The binder covers a patch on the secreted antigen MPT53, from Actinomycetes, that is formed by loops and parts of neighboring helices. A tryptophan and two prolines offer nonpolar surface there, among charged and polar side chains.

Target sequence: MLLAVLLIAGCGSRTPAEGTQLDFTAQTLDGRPFSGASLAGRPAVLWFWAPWCPTCQKEAPLVAQVAAANPAVTFVGVGARDQPDALQEFAAKYGVEGFTELADTDAAVWARFGVTRQPAYAFISPGGEVEVVKGSLSEAELSARVQALKNS

Starting binder, a 93-residue minibinder: DELDREFKKLDLNEKNVKRFYRKAFRLLFKKLPKIYELIDEDEAEELNESVNKFMKRYRKYYKKGNYKKAYKVFKRYERRLERLLKKFEKLNQ

Predicted starting complex, target first:
Amino acid sequence: MLLAVLLIAGCGSRTPAEGTQLDFTAQTLDGRPFSGASLAGRPAVLWFWAPWCPTCQKEAPLVAQVAAANPAVTFVGVGARDQPDALQEFAAKYGVEGFTELADTDAAVWARFGVTRQPAYAFISPGGEVEVVKGSLSEAELSARVQALKNS
Amino acid sequence: DELDREFKKLDLNEKNVKRFYRKAFRLLFKKLPKIYELIDEDEAEELNESVNKFMKRYRKYYKKGNYKKAYKVFKRYERRLERLLKKFEKLNQ
């Protein structure tokens, strides 16, 4: 029986009011379940995009390049504002199938992170702190933020 | 218009409906970059919210298999985007 662990929970247990940003579920582009909780404990970057967005189209190869250069950071694409097959087509066409892509067609994950415009990023520290950056990032800006995230 | 004629003739099964809406959305969302070029940040935030609300409403009916209601939602938003584009093209001369 694991009852000895309960003594710690009775004294220091804390339930952050909004510490549940990672407590979500979603579907990947190929229909597999995804848990936001799987992002805990490692630096992570969410990249929010829409298939018809020209800035997102230009940015996609750069995001893929930075993700490939930083295997210690979990990258997750969050596609929304079009149908699932359009999201799949974007990911294949612009080369962003090398990391997990979510089909957030209802923008529920976007809403959880306070994201209303494409493109956008959420930088998630291993401890679960979230910084949302609205708008496009250059390669240098994205790389710098990724390095900062790795050192947090 | 051409989408209306095509939809009226469509045998409403999943394969035909998926192919039809893929084409319809491609045509509709070509308008968005054009509108974003013409508007300021506050107007862009309003447009962003309207796209989200449209997609949510459309998906509600599409997921239930109510393809005719989904099409009504689509056409109402298409007319809205057409009006917005014309409005902002006029304001920017």
């Amino acid at each position: 029986m694991l009852l000895a662990v309960l003594l710690i929970a009775g004294c220091g247990s804390r339930t952050p009011a909004e510490g549940t940003q990672l407590d979500f579920t979603a579907q990947t582009l190929d229909g597999r379940p995804f848990s936001g909780a799987s992002l805990a404990g490692r630096p992570a970057v969410l990249w929010f995009w829409a298939p018809w967005c020209p800035t997102c189209q230009k940015e996609a190869p750069l995001v893929a390049q930075v993700a490939a250069a930083n295997p210690a950071v979990t990258f997750v694409g969050v596609g929304a504002r079009d149908q699932p097959d359009a999201l799949q087509e974007f990911a294949a066409k612009y080369g962003v199938e090398g990391f997990t892509e979510l089909a957030d067609t209802d923008a529920a994950v976007w809403a959880r992170f306070g994201v209303t415009r494409q493109p956008a990023y959420a930088f998630i520290s291993p401890g679960g702190e979230v910084e949302v950056v609205k708008g496009s990032l250059s390669e240098a800006e994205l790389s710098a933020r990724v390095q900062a995230l790795k050192n947090s | 218009d051409e989408l209306d004629r095509e939809f009226k003739k469509l045998d409403l099964n999943e394969k035909n409906v998926k192919r039809f809406y893929r084409k319809a959305f491609r045509l509709l969302f070509k308008k968005l970059p054009k509108i974003y070029e013409l508007i300021d940040e506050d107007e862009a935030e309003e447009l962003n919210e309207s796209v989200n609300k449209f997609m949510k409403r459309y998906r509600k009916y599409y997921k239930k298999g109510n393809y005719k209601k989904a099409y009504k939602v689509f056409k109402r938003y298409e007319r809205r985007l057409e009006r917005l584009l014309k409005k902002f093209e006029k304001l920017n001369q």

All structures and binding effects described here come from computation, not from experiment.

At the start, the binder's helix 2 lies against target Trp52, Pro54, Asp82, Gln83, Asp85 and Glu89, while helix 3 meets target Arg81 through Pro84, Thr116 and Arg117. Substitutions always refer to the binder. Each mutant is built on, and compared with, the best design so far, called the parent.

## Mutant 1

Problem: What does Tyr62Lys, in helix 3, do to binding?

Solution: It is predicted to diminish binding, so the parent stays. Binder Tyr62 has no stable contact with the target, yet the lysine mutant cannot be docked with confidence. No lost contact explains this, though the aromatic ring may support the binder's own fold.

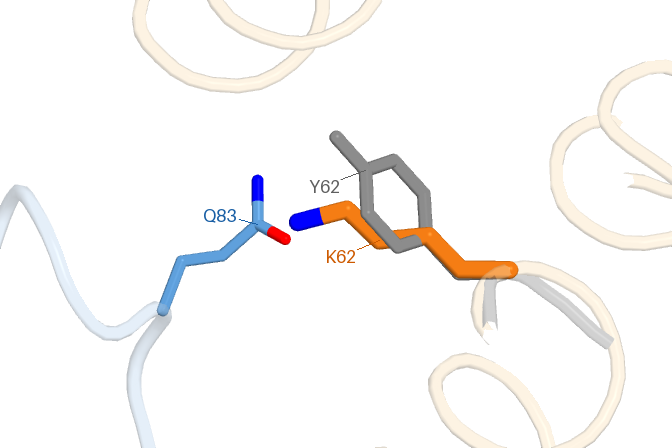
Tyr62Lys overlaid on the parent's pose near target Gln83, with the old side chain gray, the new one orange and target residues blue. In every panel, a dashed line is a polar contact in that particular model; the text counts only contacts that most of the models share.

## Mutant 2

Problem: How does Tyr21Phe/Tyr36His/Glu43Asn/Glu45Asp compare with the parent?

Solution: Predicted affinity increases greatly, and this becomes the parent. In helix 3, Glu45 only grazes target Thr116, whereas the shorter Asp45 hydrogen-bonds to it and Asn43, like Glu43, makes no lasting contact. In helix 2, position 21 still brushes target Gln83, and His36 takes over the tyrosine's packing on target Trp52. The new hydrogen bond is a plausible contributor, but no substitution is tested alone.

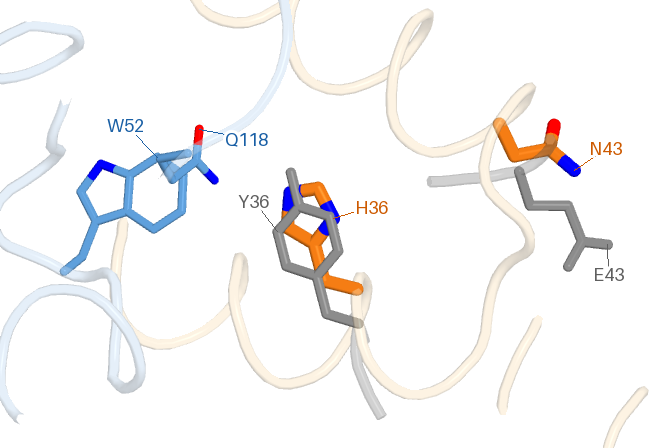
Tyr36His and Glu43Asn with target Trp52 and Gln118.

## Mutant 3

Problem: What follows from Leu27Lys in helix 2?

Solution: The substitution is predicted to boost binding and is carried forward. Neither side chain holds a contact with the target, so the interface offers no explanation. Lysine may simply suit a solvent-facing position better than leucine.

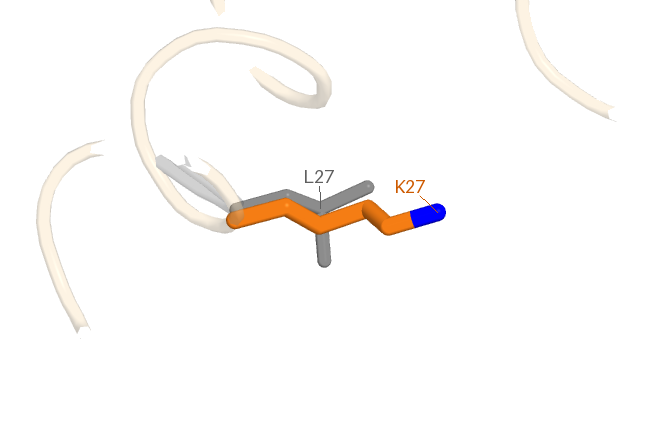
Leu27Lys, with no target residue close enough to draw.

## Mutant 4

Problem: What is the effect of Tyr77Phe/Arg80Lys in helix 4?

Solution: Predicted affinity increases, and both substitutions enter the parent. Neither position engages the target before or after, but binder Met55 gains packing against target Thr105 and Asp106. The pair may act indirectly, by adjusting how helix 3 sits.

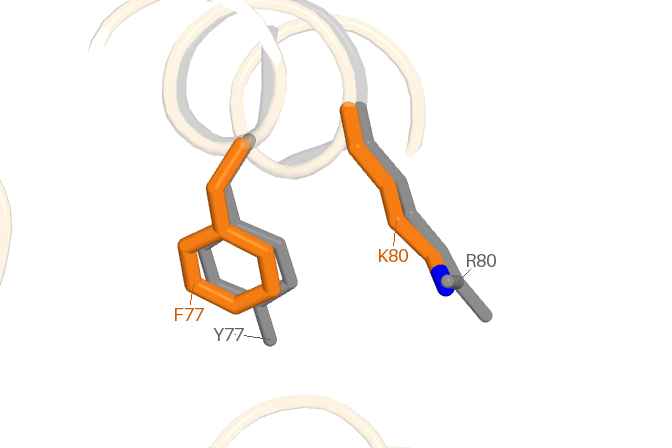
Tyr77Phe and Arg80Lys, with no target residue within drawing range.

## Mutant 5

Problem: How does Arg26Lys, in helix 2, fare?

Solution: Predicted affinity is essentially unchanged, and the parent keeps arginine. Both side chains form a salt bridge with target Glu89, suggesting that either long, positively charged residue serves here.

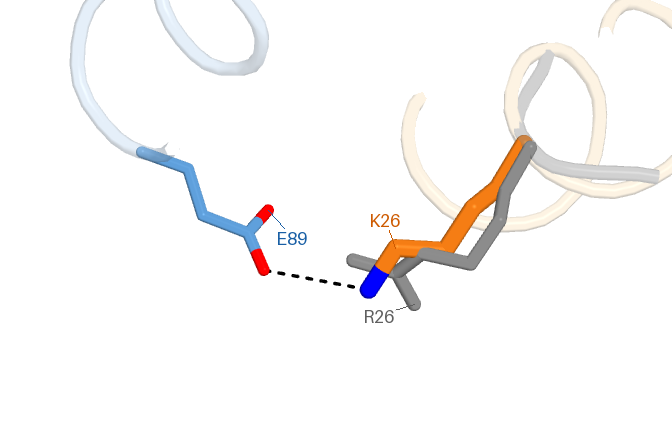
Arg26Lys with target Glu89.

## Mutant 6

Problem: What happens with Phe29Tyr/Asp45Glu/Asn48Phe/Met55Tyr?

Solution: The set is predicted to diminish binding sharply and is discarded. In the parent, Phe29 rests on target Trp52 and Asp82, while Asp45 bonds to target Thr116 and forms a salt bridge with Arg117. Binder Asn48 hydrogen-bonds to target Gln118 and the Thr116 backbone, and Met55 lies along target Arg81, Asp82, Gln83, Thr105 and Asp106. The mutant has no reliable pose. Every replacement is larger, so crowding is possible, and phenylalanine cannot supply asparagine's side-chain hydrogen bonds.

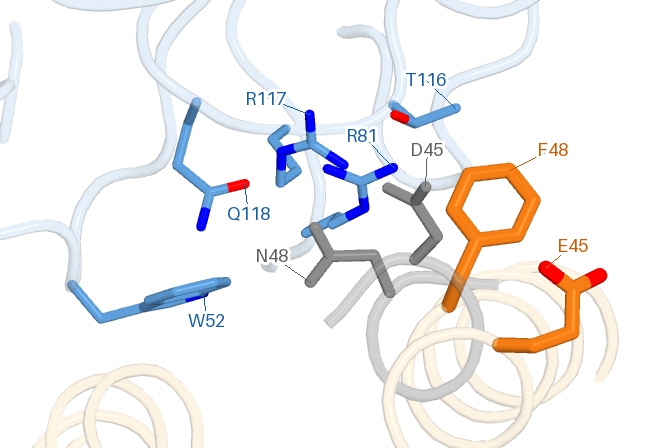
Asn48Phe and Asp45Glu overlaid on the parent's pose, with target Arg81, Thr116, Arg117 and Gln118.

## Mutant 7

Problem: How does binding respond to Val51Gln/Met55Tyr in helix 3?

Solution: Predicted affinity decreases steeply, and the parent stands. Gln51 preserves valine's packing on target Arg81 and adds a hydrogen bond to its backbone. Tyr55, however, retains only target Gln83 and Thr105 from methionine's partners, and binder Arg59 loses target Pro84. A rigid ring may follow this surface less well than methionine, although the two substitutions are not separated.

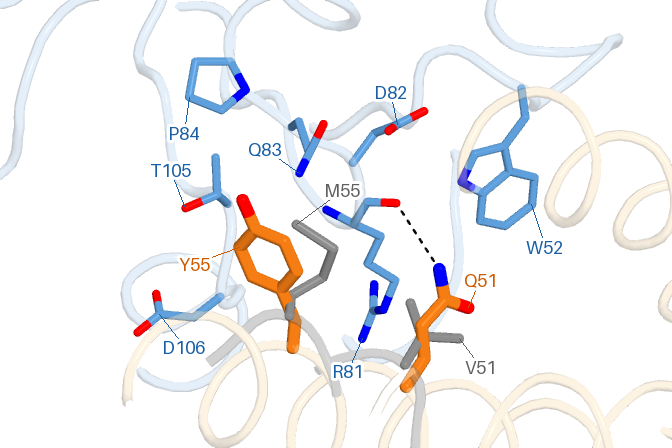
Met55Tyr and Val51Gln with target Arg81, Asp82, Gln83, Thr105 and Asp106.

## Mutant 8

Problem: What does Pro33Thr do in helix 2?

Solution: It is predicted to diminish binding greatly and is not kept. Binder Pro33 sits against target Pro54, and with threonine the placement becomes uncertain. Proline's ring probably matters, either as a compact nonpolar contact or by shaping the helix backbone.

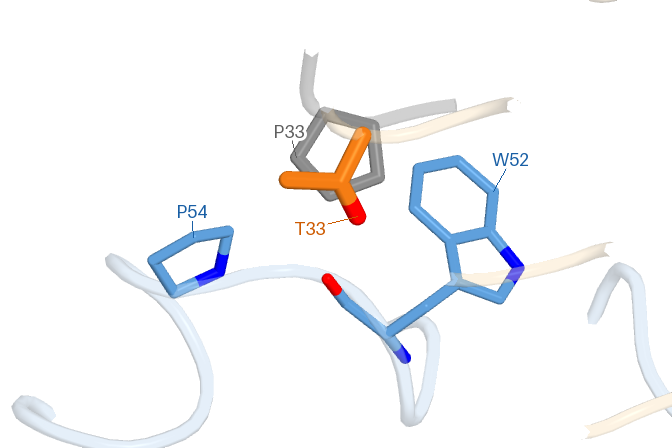
Pro33Thr overlaid on the parent's pose, with target Trp52 and Pro54.

## Mutant 9

Problem: Where does Leu32Met/Glu41Trp/Met55Ile/Arg59Gly stand against the parent?

Solution: A large decrease in predicted affinity rules it out. Met32 maintains leucine's contact with target Trp52. Trp41 still lies against target Arg117, as Asp45 now does too, but lacks glutamate's salt bridge. The shorter, branched Ile55 reaches only target Thr105, and Gly59 gives up arginine's contact with target Pro84. These losses along helix 3 may add up, and glycine may also loosen the helix.

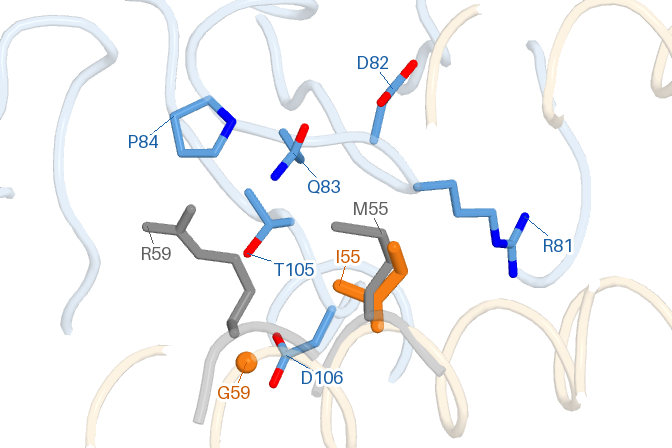
Met55Ile and Arg59Gly with target Arg81 through Pro84, Thr105 and Asp106.

## Mutant 10

Problem: What comes of Lys31Val/Asp45Glu/Asn52Ala/Arg59Lys?

Solution: Predicted affinity decreases markedly, so the set is dropped. Binder Asn52, in helix 3, hydrogen-bonds to target Arg81 and lies against Asp106, and alanine's side chain cannot make that bond. Asp45 serves target Thr116 and Arg117, Arg59 meets target Pro84, and Lys31 has no regular partner. With no dependable pose for the mutant, the cause remains open.

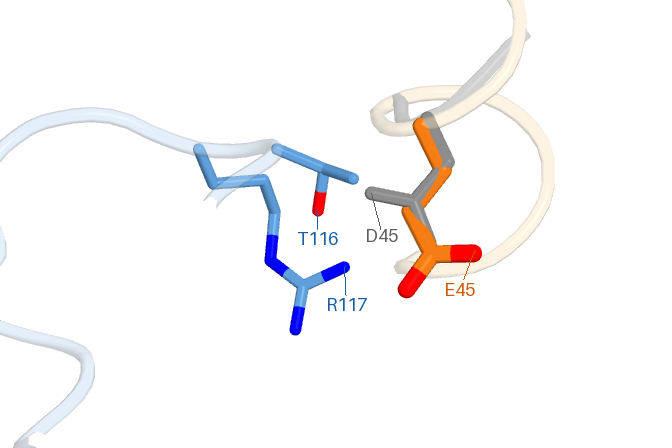
Asp45Glu overlaid on the parent's pose, with target Thr116 and Arg117.

## Mutant 11

Problem: How does Arg22Lys/Pro33Val/Asn48Glu/Asn52Tyr perform?

Solution: These substitutions are predicted to diminish binding severely, and none is adopted. They alter binder Arg22's contact with target Asp85, Pro33's contact with target Pro54, and both hydrogen-bonding asparagines beside target Arg81. No convincing pose results. Losing proline may be enough, given Pro33Thr, but the longer glutamate and bulky tyrosine could also contribute.

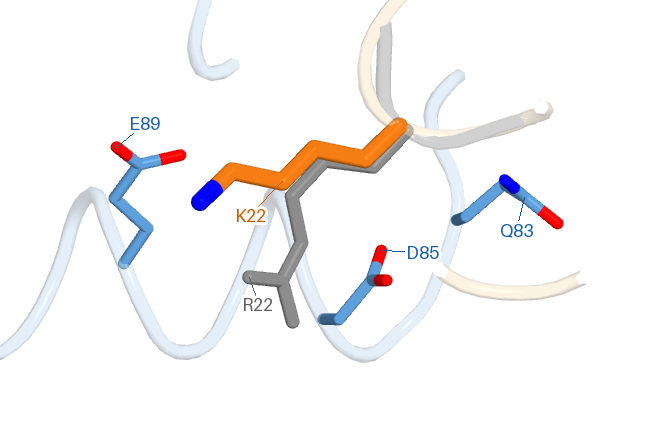
Arg22Lys overlaid on the parent's pose, with target Gln83, Asp85 and Glu89.

## Mutant 12

Problem: What is the result of Asn52Lys alone?

Solution: Predicted affinity decreases sharply, and asparagine stays. The parent's amide hydrogen-bonds to target Arg81 beside Asp106, while the mutant cannot be placed reliably. Lysine is longer, cannot accept a hydrogen bond and brings positive charge toward an arginine. The site appears to need a short polar partner for target Arg81.

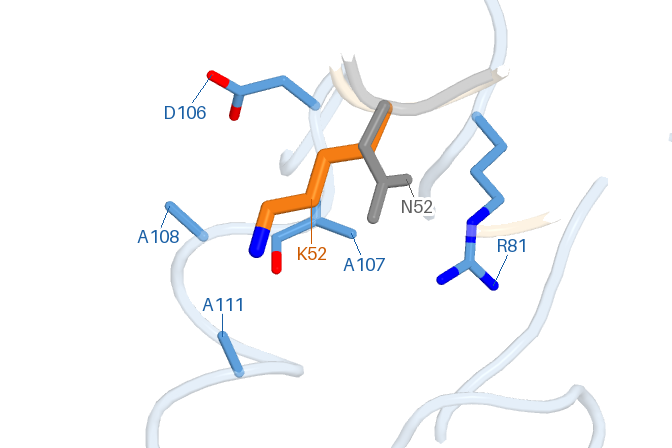
Asn52Lys overlaid on the parent's pose, with target Arg81, Asp106 and Ala107.

## Mutant 13

Problem: What does Pro33Asp/Asn48Gln/Asn52Ala/Arg59Lys mean for binding?

Solution: It is predicted to diminish binding heavily, leaving the parent in place. Gln48 lengthens the amide that reaches target Thr116 and Gln118, and Lys59 retains the charge beside target Pro84. Less conservatively, Asp33 removes the ring facing target Pro54, and Ala52 removes the amide facing target Arg81. The docking is uncertain, and the last two changes are the likelier causes, since both positions are sensitive alone.

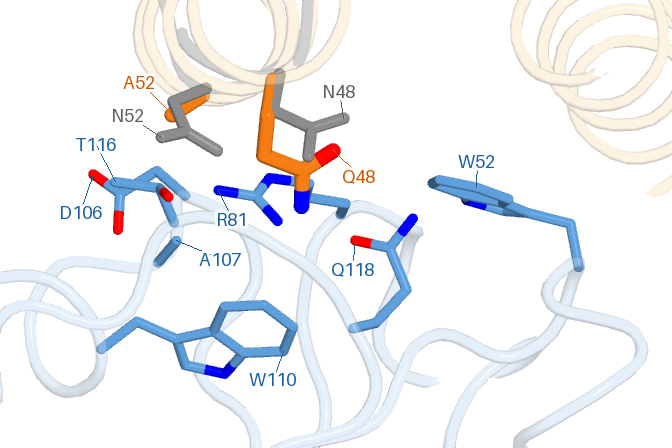
Asn48Gln and Asn52Ala overlaid on the parent's pose, with target Arg81, Asp106, Thr116 and Gln118.

## Mutant 14

Problem: How does the pair His36Tyr/Asn52Ala fare?

Solution: Predicted affinity shows a large decrease, and the pair is set aside. No trustworthy pose emerges. His36 leans on target Trp52, but so does tyrosine in the starting design, which makes the loss of binder Asn52's bond to target Arg81 the stronger suspect. Undoing part of Mutant 2 may also carry a cost.

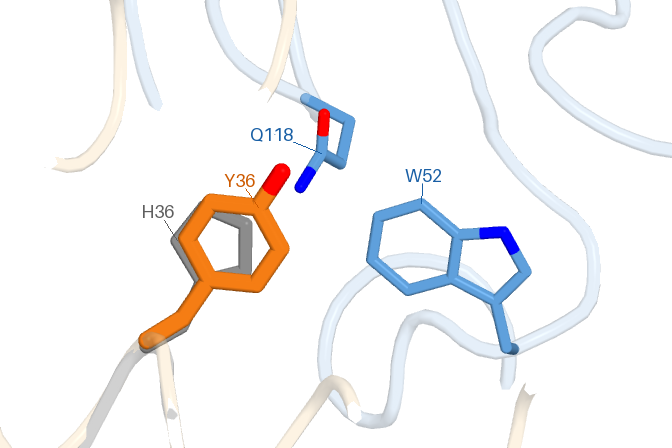
His36Tyr overlaid on the parent's pose, with target Trp52 and Gln118.

## Mutant 15

Problem: What follows from Phe21Lys/Val51Glu/Asn52Tyr/Met55His?

Solution: The combination is predicted to diminish binding greatly and is rejected. Phe21 only skims target Gln83, but Val51, Asn52 and Met55 all meet target Arg81. Although glutamate could in principle pair with that arginine, the mutant finds no clear pose. Rings at positions 52 and 55 may fit poorly where a short amide and a flexible chain sit.

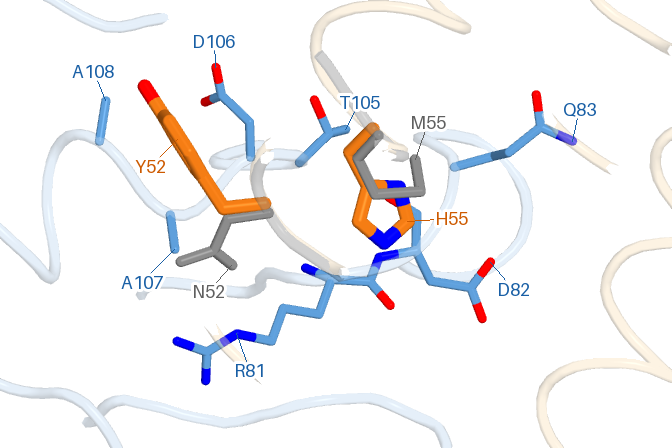
Met55His and Asn52Tyr overlaid on the parent's pose, with target Arg81, Asp82, Thr105 and Asp106.

## Mutant 16

Problem: What is the effect of Pro33Ser/Asp45Glu/Met55Lys/Arg59Lys?

Solution: Predicted affinity decreases drastically, so the parent continues. The substitutions affect contacts with target Pro54, Thr116, Arg117 and Pro84, along with Met55's broad packing, and the resulting pose is doubtful. Lysine shares methionine's flexibility but carries a charge that may sit badly near target Arg81. The missing proline could also account for the result.

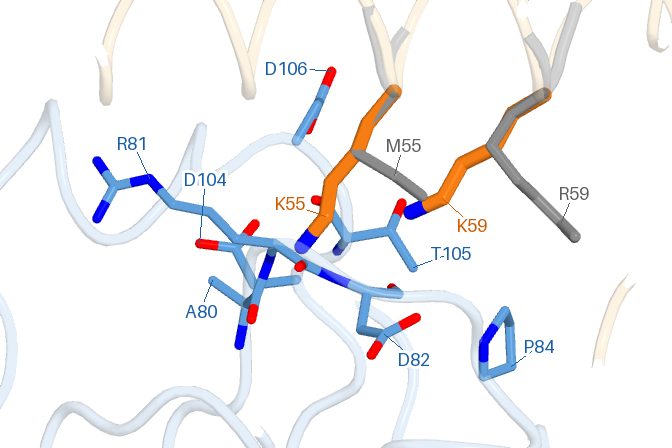
Met55Lys and Arg59Lys overlaid on the parent's pose, with target Arg81, Asp82, Pro84 and Asp106.

## Mutant 17

Problem: How does Arg22Gln/Phe25Ala/Glu41His/Asn48Asp compare?

Solution: It is predicted to diminish binding strongly and is not carried forward. Gln22 removes the positive charge beside target Asp85, Ala25 the ring against target Gln83, and His41 the negative charge paired with target Arg117. Asp48 resembles asparagine in shape, but its side chain cannot donate a hydrogen bond to the target Thr116 backbone. Any of these could explain why no firm pose is found.

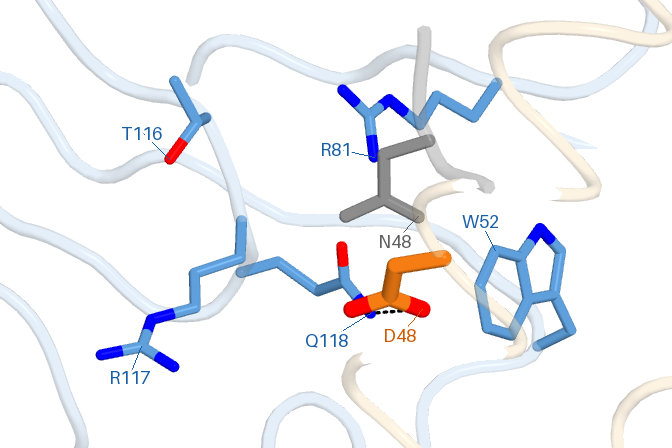
Asn48Asp with target Arg81, Thr116, Arg117 and Gln118.

## Mutant 18

Problem: What happens with Ile35Val/Asn52Ala?

Solution: Predicted affinity decreases greatly, and the parent is retained. Ile35, in helix 2, has no persistent target contact, and valine only shortens it slightly. The mutant's uncertain placement therefore points toward the lost hydrogen bond between binder Asn52 and target Arg81, although the alanine is never tested alone.

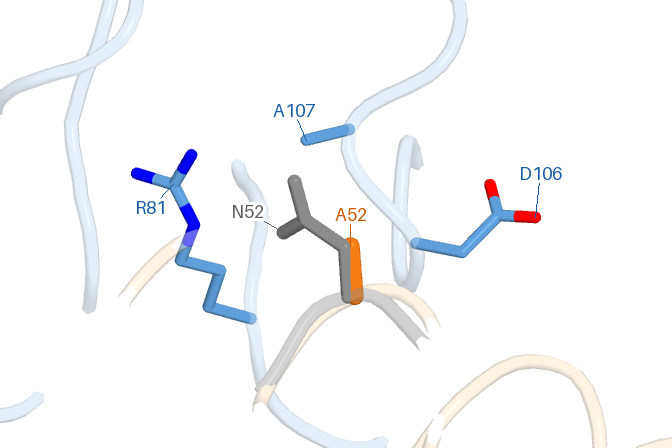
Asn52Ala overlaid on the parent's pose, with target Arg81, Asp106 and Ala107.

## What the target wants

The best design is Mutant 4, which carries Tyr21Phe/Leu27Lys/Tyr36His/Glu43Asn/Glu45Asp/Tyr77Phe/Arg80Lys. Its interface is modelled with confidence, and its predicted affinity is far above that of the starting binder.

Final sequence: DELDREFKKLDLNEKNVKRFFRKAFRKLFKKLPKIHELIDEDNADELNESVNKFMKRYRKYYKKGNYKKAYKVFKRFERKLERLLKKFEKLNQ

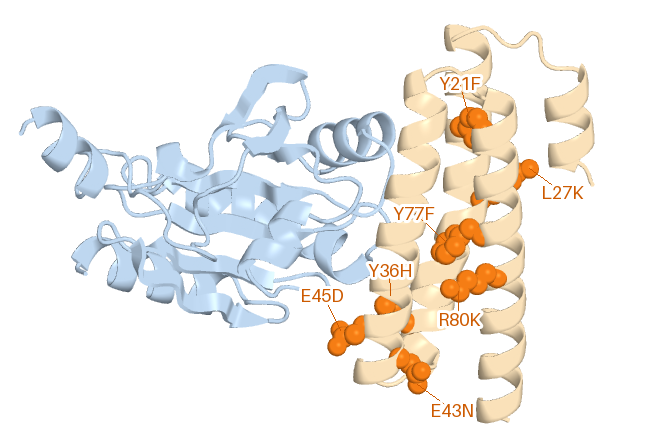
The whole final complex, with the target pale blue, the binder pale orange and side chains that differ from the start as orange spheres.

On helix 2, the predictions favor proline at position 33 against target Pro54, with Phe29, Leu32 and His36 supplying nonpolar or aromatic surface around target Trp52. Binder Phe25 covers target Gln83, and either arginine or lysine at position 26 pairs with target Glu89.

On helix 3, they favor a short, neutral amide at position 52 for target Arg81. Supporting evidence from combined substitutions points to asparagine at 48 for target Gln118 and the Thr116 backbone, and to acidic Glu41 and Asp45 beside target Arg117. It also favors flexible, uncharged methionine at 55, spanning target Arg81 to Gln83, Thr105 and Asp106.

The predictions argue against replacing binder Pro33 or Asn52, putting rings, branches or charge at 55, or trading an extensive packing contact for a new hydrogen bond. Positions off the interface also deserve care: they favor Lys27 and the Phe77/Lys80 pair, and disfavor lysine in place of Tyr62.